# Mutating a nanobody against a Hymenobacter head-tail connector protein

A phenylalanine on one of the target's helices sits at the center of this binding site, with nanobody side chains gathered around its ring. Leucines and an isoleucine extend it into a hydrophobic patch, accompanied by glutamines and a few charged residues. The target is a head-tail connector protein from Hymenobacter, and the binder is a 117-residue nanobody.

Target sequence: MPLPITLADAKAQCRIPDRDTAEDALLQSYLVVAGAVFEKLSKRSFDATGDEALTAGELAIAGQWLLLMVAHLYDTRQPVITDVRAVSVEVPKTLDFLMDLIRVPSL

Starting nanobody: QVQLVESGGGLVQPGGSLRLSCAASRSISSANPVGWYRQAPGKERESVASHLRDGSTAYADSVKGRFTISRDNAKNTVYLQMNSLKPEDTAVYYCTTVRVRPSDQSWGQGTQVTVSS

In silico complex, binder last:
């Protein structure tokens, strides 16, 4: 399942005009990183089906989390990461508010 | 920076209802999310409810079906309607907003809710 937000959404969040494509590749890489970090922290998957799938409301929350995370990466000019399994990006505590509403509790 | 003031807390018996309000000093029409979290003494902060600009809502499992978040952009106010209150709901309730960036998050001073016989 694709992420619930697009490159255009990420550019709008970062206040980048649609016609300014100079950093599109960088922002795409931030979307990949943000998606991987979301799945790691939430213990949820965008590919899950049935009872494990994110509901429409949860996808909306995840989408906003992703936008804020991409804006954070953009503001701090994080380097491009090509191996999402090795992601060690610091996540702002202000994003915990949204994560807590969709995270599967640790056992 | 947006200033947020929570109100509407108080002492209520189990099964009762309260309506919390959160007045913002500036427009919240662009805020995404707005929401509520709570903290009881000696416990970790808990996210309670979120309201997105597109109208989507999410709730903690512990409050689903009992609490309703809403916002009124014209009044710059966020509401939390709390029904069927339980002693476990006792906490200080804080509202929060994020305007554009995580660093733009604002929160208020909180309002005490106590559910006790």
């Amino acid at each position: 399942m694709p992420l619930p937000i697009t490159l255009a959404d990420a550019k709008a969040q970062c206040r980048i005009p649609d016609r300014d494509t100079a950093e599109d590749a960088l922002l795409q890489s931030y979307l990949v990183v943000a998606g991987a970090v979301f799945e790691k922290l939430s213990k949820r998957s965008f590919d899950a089906t049935g009872d494990e799938a994110l509901t429409a409301g949860e996808l909306a929350i995840a989408g906003q989390w992703l936008l804020l995370m991409v804006a954070h990466l953009y503001d701090t000019r994080q380097p491009v990461i090509t191996d999402v399994r090795a992601v060690s990006v610091e996540v702002p505590k202000t994003l915990d508010f949204l994560m807590d509403l969709i995270r599967v509790p640790s056992l | 920076q947006v200033q947020l003031v929570e109100s509407g807390g108080g002492l209520v018996q189990p099964g009762g209802s309260l309506r919390l309000s959160c007045a913002a000093s500036r427009s919240i029409s662009s805020a995404n999310p707005v929401g509520w979290y709570r903290q009881a003494p000696g416990k970790e902060r808990e996210s309670v409810a979120s309201h997105l600009r597109d109208g989507s809502t999410a709730y903690a499992d512990s409050v689903k079906g009992r609490f309703t978040i809403s916002r009124d952009n014209a009044k710059n106010t966020v509401y939390l309607q709390m029904n069927s209150l339980k002693p476990e709901d006792t906490a200080v309730y804080y509202c929060t907003t994020v305007r554009v960036r995580p660093s733009d998050q604002s929160w208020g001073q909180g309002t005490q809710v106590t559910v006790s016989s």

All structures and binding changes here are computed predictions, with nothing measured at the bench. Residues are numbered sequentially along each chain, without an antibody numbering scheme. Every mutation is in the nanobody, and each trial builds on the best design so far.

At the start, the binder's Pro33, Tyr37, Ser47, Ser50 and Thr96 surround that phenylalanine, the target's Phe97. CDR2 lies against the target's Ala60, Ile61 and Gln64, while CDR3 makes polar contacts with its Gln13, Asp75 and Thr94.

Trial 1. The CDR2 mutation p.Ser50Val is predicted to be favorable for binding. Serine touches only the target's Phe97, whereas valine also reaches Leu98 and Leu101. A small branched hydrocarbon probably suits this greasy surface better than a hydroxyl does. Val50 is carried forward.

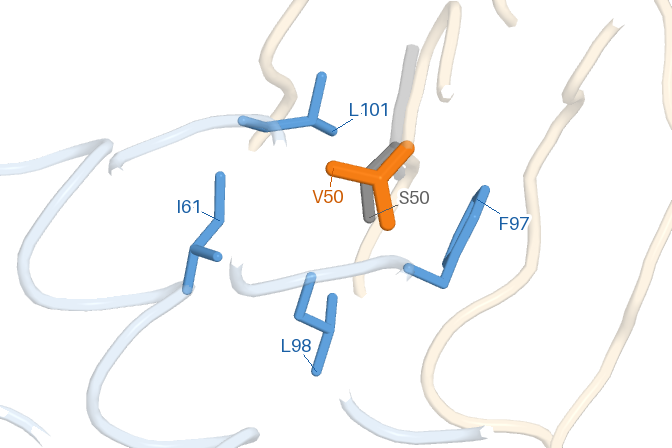
The p.Ser50Val site, with the old side chain in gray, the new one in orange and the target's Ile61, Phe97, Leu98 and Leu101 in blue. In every panel, a dashed line is a polar contact in that particular model; the text counts only contacts that most of the models share.

Trial 2. For the p.Pro33Ile variant in CDR1, we'd expect weaker binding than for the best design so far. Isoleucine keeps proline's contacts with the target's Phe97 and Leu98 and adds Gln64. However, the binder's Asn32 loses its hydrogen bonds to Gln64, and its Arg101 loses one to the backbone of the target's Cys14. The larger side chain may be disturbing its neighbor, and Pro33 stays.

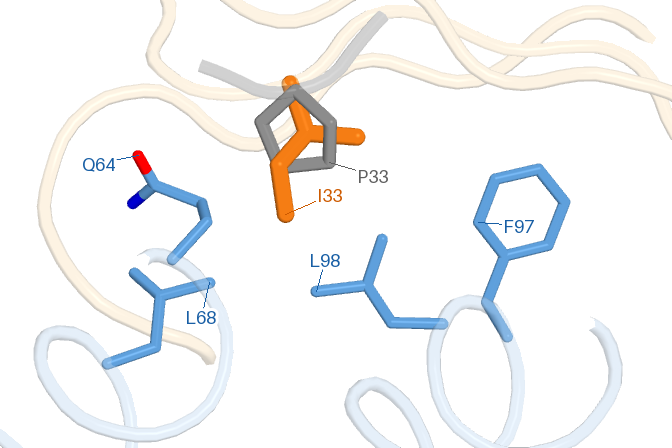
The p.Pro33Ile site with the target's Gln64, Leu68, Phe97 and Leu98.

Trial 3. Carrying p.Val100Glu in CDR3, the binder is predicted to engage the target more strongly than the best design so far. The backbone hydrogen bond to the target's Gln13 remains, and glutamate adds a salt bridge with Arg15, a likely source of the gain. Next door, the binder's Arg101 trades a hydrogen bond to the target's Cys14 backbone for one to the Gln13 backbone, and the loop gains contact with the target's Ala71 and His72. Glu100 is kept.

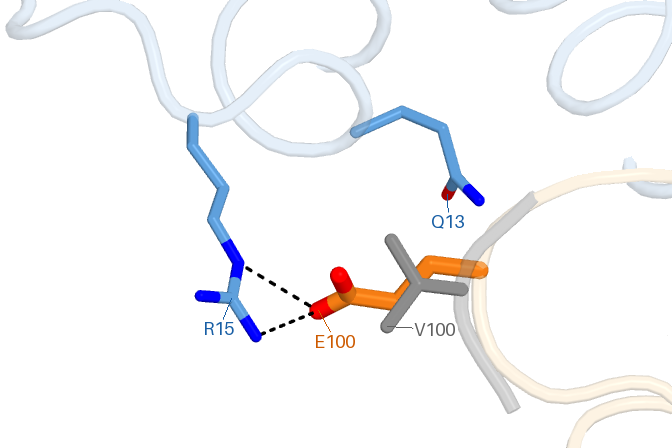
The p.Val100Glu site with the target's Gln13 and Arg15.

Trial 4. Modelling p.Pro33Tyr together with p.Val50Ser suggests much poorer binding. Before the change, both positions touch the target's Phe97, with Pro33 also against its Leu98 and Val50 against its Leu101. The variant cannot be placed reliably, so there are no new contacts to interpret. It undoes an earlier gain and adds a ring that may not fit, but their shares of the loss are unknown. Both mutations are dropped.

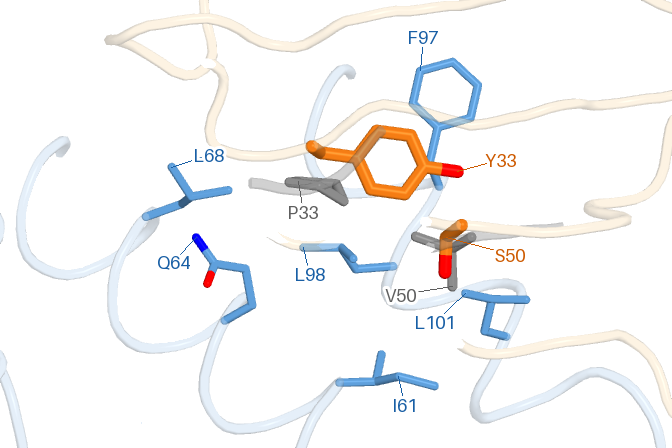
The p.Pro33Tyr and p.Val50Ser sites with the target's Ile61, Gln64, Leu68, Phe97, Leu98 and Leu101.

Trial 5. In CDR2, p.Ser56Val is predicted to be neutral for binding. Serine only grazes the target's Ala60, while valine rests against Gly57, Ala60 and Ile61. The contacts don't explain why this extra packing brings no benefit. The design keeps Ser56.

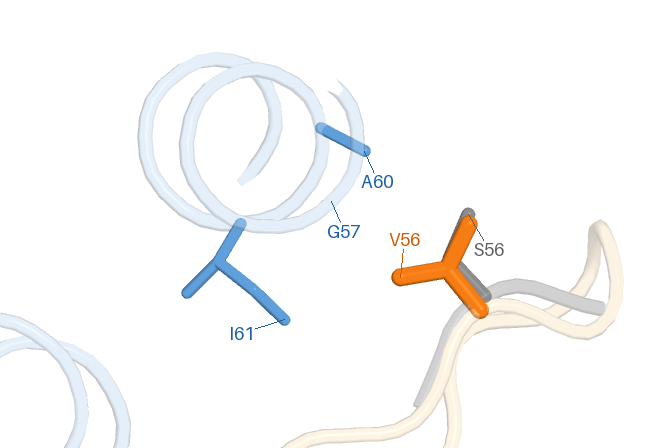
The p.Ser56Val site with the target's Gly57, Ala60 and Ile61.

Trial 6. With p.Pro33Thr and p.Leu52Gly combined, we'd expect binding to fall below that of the best design so far. Threonine stays on the target's Phe97 and hydrogen bonds to Gln64, but leaves Leu98. Glycine hardly reaches the target's Ile61, where leucine covers Ala60, Ile61 and Gln64. The binder's Arg53 gains a hydrogen bond to the target's Gln13, while its Asn32 loses the backbone bond to Gln64. Lost hydrophobic packing is a plausible cause, though neither mutation is isolated here. Neither is kept.

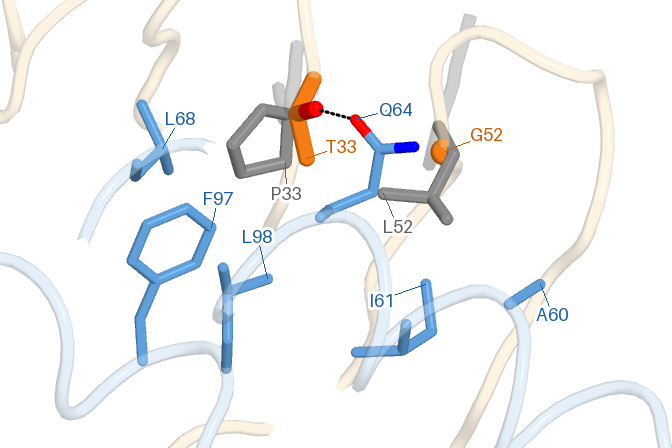
The p.Pro33Thr and p.Leu52Gly sites with the target's Ala60, Ile61, Gln64, Phe97 and Leu98.

Trial 7. Carrying p.Ala58Pro in CDR2 and p.Gln105Arg in CDR3, the binder forms a far weaker predicted interaction than the best design so far. Position 58 holds on to the target's Ile61 but loses Leu101. Arginine keeps glutamine's contact with the target's Thr94 and adds a hydrogen bond to its backbone. These modest shifts hardly explain so large a drop. Proline may distort the binder's strand, but the arginine cannot be cleared, and both are discarded.

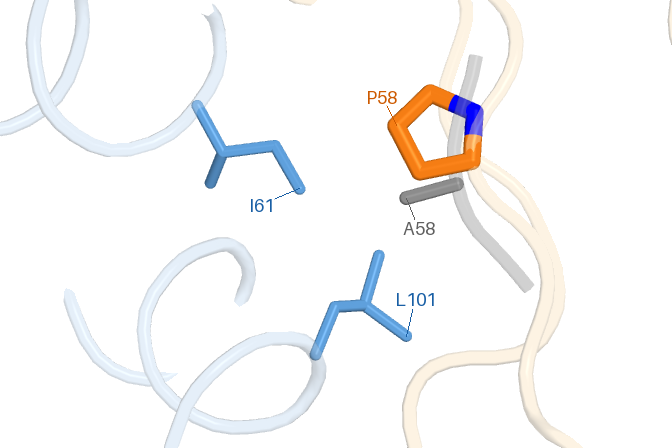
The p.Ala58Pro site with the target's Ile61 and Leu101.

Trial 8. Modelling p.Pro33Val suggests essentially unchanged binding. Like isoleucine, valine adds the target's Gln64 to proline's contacts with Phe97 and Leu98. This time the binder's Asn32 loses only its backbone hydrogen bond to Gln64 and picks up a bond to the target's Gln13. Being smaller than isoleucine, valine may leave more of this polar network intact. Pro33 remains.

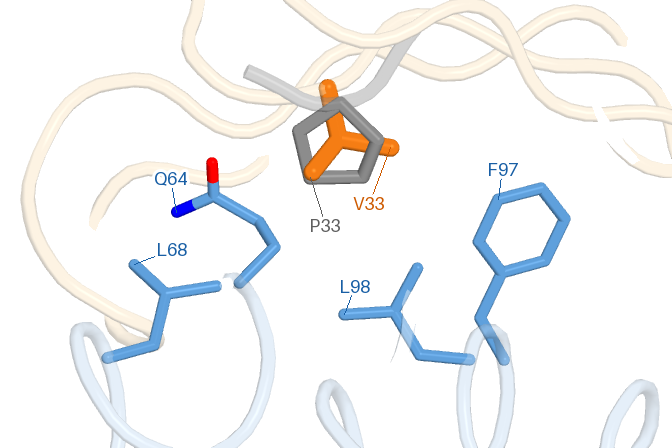
The p.Pro33Val site with the target's Gln64, Leu68, Phe97 and Leu98.

Trial 9. The CDR3 mutation p.Pro102Val is computed to be neutral for binding. Both residues touch the target's His72, Pro92 and Thr94, but valine exchanges Leu68 for Leu95 and gives up the backbone hydrogen bond to Thr94. One compact nonpolar residue seems able to stand in for another here. Pro102 is retained.

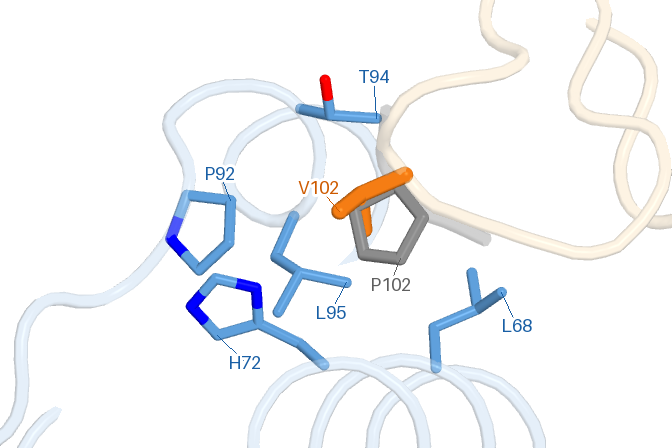
The p.Pro102Val site with the target's Leu68, His72, Pro92, Thr94 and Leu95.

Trial 10. For p.Gly35Tyr in CDR1, we'd expect far weaker binding than for the best design so far. Glycine just brushes the target's Phe97, whereas tyrosine reaches Thr94 and Leu98. The binder's Pro33 and Val50 both lose Phe97, which now meets the binder's Tyr37 and Trp107. Glycine probably leaves space for the target's ring, and filling that space rearranges the core of the interface. Gly35 stays.

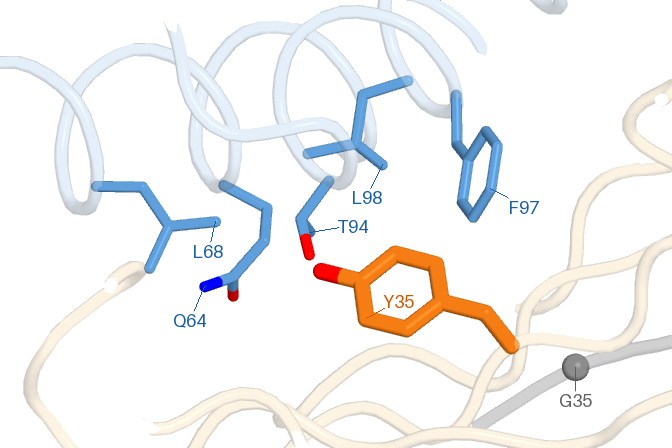
The p.Gly35Tyr site with the target's Gln64, Leu68, Thr94, Phe97 and Leu98.

Trial 11. With p.Pro102Tyr, the binder's modelled interaction is weaker than that of the best design so far. Proline's packing against the target's Leu68, His72, Pro92 and Thr94 disappears, along with the hydrogen bond to Thr94, leaving a glancing contact with Asp75. Tyrosine is probably too large for a spot that accepts valine, and it is not kept.

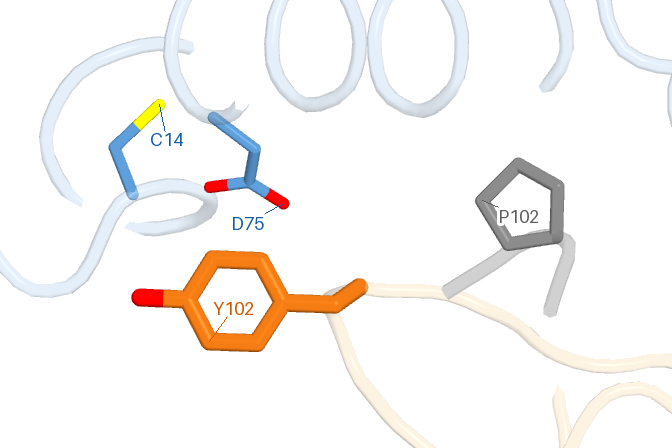
The p.Pro102Tyr site with the target's Cys14 and Asp75, the old binder laid onto the new pose.

Trial 12. Modelling p.Asp54Ser in CDR2 points to about the same binding. Aspartate only skims the target's Ala60, and serine makes no consistent contact, so this position appears peripheral. Asp54 is left in place.

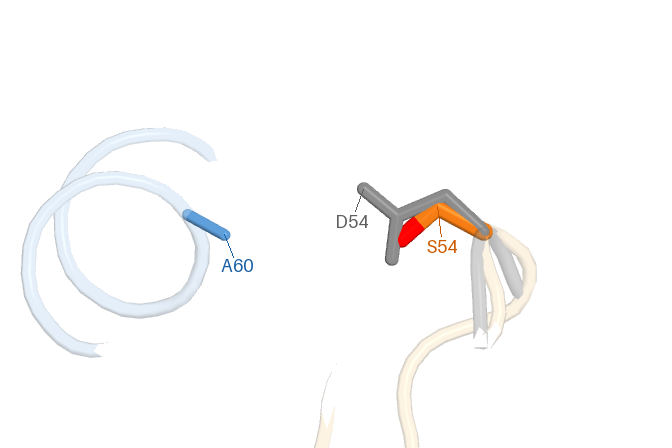
The p.Asp54Ser site with the target's Ala60.

Trial 13. Together, p.Glu100Arg and p.Arg101Ser are predicted to be neutral for binding. Position 100 keeps its backbone hydrogen bond to the target's Gln13, but now sets a positive charge beside Arg15, its former salt-bridge partner. It also takes over the salt bridge to the target's Asp75 from position 101, where serine hydrogen bonds to Asp75 and still touches Ala71 but loses the bond to Gln13. The new pairings may offset the losses. Glu100 and Arg101 stay.

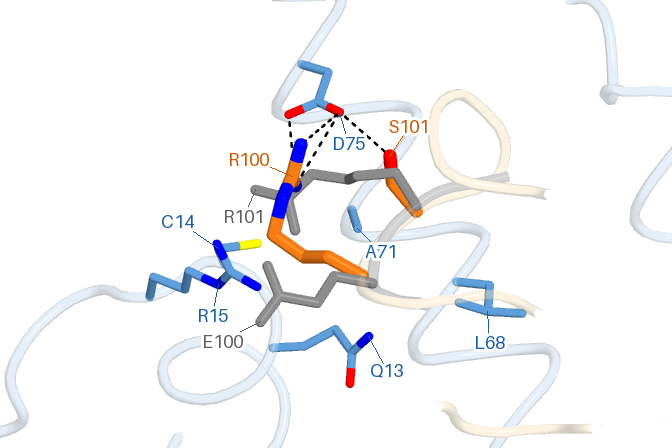
The p.Glu100Arg and p.Arg101Ser sites with the target's Gln13, Arg15, Ala71 and Asp75.

Trial 14. For the p.Leu52Tyr variant, expected binding is much weaker than for the best design so far. Leucine nestles against the target's Ala60, Ile61 and Gln64, while the tyrosine variant yields no trustworthy arrangement of the complex. A long, rigid ring may not fit against this helix, although there are no contacts to confirm that. Leu52 is retained.

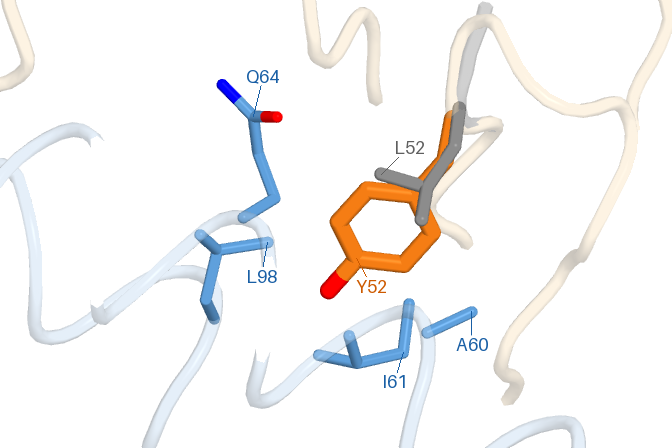
The p.Leu52Tyr variant laid onto the earlier design's pose, with the target's Ala60, Ile61, Gln64 and Leu98.

Trial 15. Carrying p.Asp54Asn and p.Thr96Asn, the binder is predicted to hold the target more weakly than the best design so far. Neither asparagine makes a lasting contact, so position 54 loses its faint touch on the target's Ala60 and position 96 its packing against Phe97. The binder's Ser47 also loses a hydrogen bond to the target's Asp100. Since position 54 tolerates serine, the change at 96 is the likelier cause, though it is not tested alone. Both are dropped.

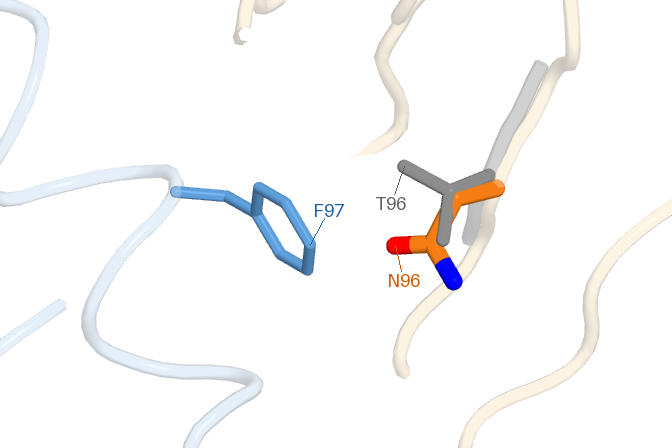
The p.Thr96Asn site with the target's Phe97.

Trial 16. Modelling p.Ala58Leu with p.Pro102Ala suggests better binding. Leucine keeps position 58's contacts with the target's Ile61 and Leu101 and extends to the target's Glu58. Alanine at 102 preserves the backbone hydrogen bond to the target's Thr94 and sits against Pro92 and Leu95, letting go of Leu68 and His72. The binder's Tyr37 and Val50 also gain contact with the target's Phe97 and Ile61, respectively. Fuller coverage of the hydrophobic patch may explain the gain, but the credit belongs to the pair. Both are kept.

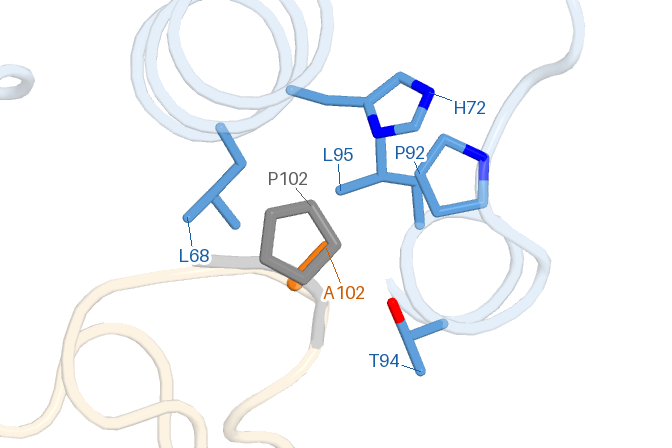
The p.Pro102Ala site with the target's Leu68, His72, Pro92, Thr94 and Leu95.

The best design overall combines p.Ser50Val, p.Ala58Leu, p.Val100Glu and p.Pro102Ala. It is predicted to bind far better than the starting nanobody, with moderate confidence in the modelled interface.

Final sequence: QVQLVESGGGLVQPGGSLRLSCAASRSISSANPVGWYRQAPGKERESVAVHLRDGSTLYADSVKGRFTISRDNAKNTVYLQMNSLKPEDTAVYYCTTVRERASDQSWGQGTQVTVSS

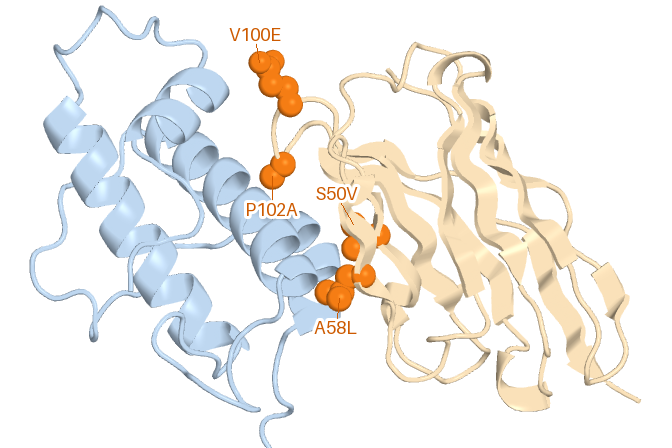
The whole final complex, with the target in pale blue, the binder in pale orange and the side chains that differ from the start as orange spheres.

The predictions favor a binder that fits closely around the target's Phe97 and covers the nearby Ile61, Leu98 and Leu101. On the nanobody, that means valine at 50, leucine at 52, proline or valine at 33, glycine at 35 and probably threonine at 96, supported by framework residues Tyr37 and Ser47. Position 102 suits a compact nonpolar residue, and alanine there is favored in combination with leucine at 58.

Around that core, the predictions favor hydrogen bonding from the binder's Asn32 to the target's Gln64, and complementary charge in CDR3. Glu100 and Arg101 pair with the target's Arg15 and Asp75, although arginine followed by serine does about as well. The changes to avoid are tyrosine at binder positions 35, 52 and 102 and isoleucine at 33. Tyrosine at 33, glycine at 52, proline at 58 and asparagine at 96 are also suspect, on the weaker evidence of paired mutations.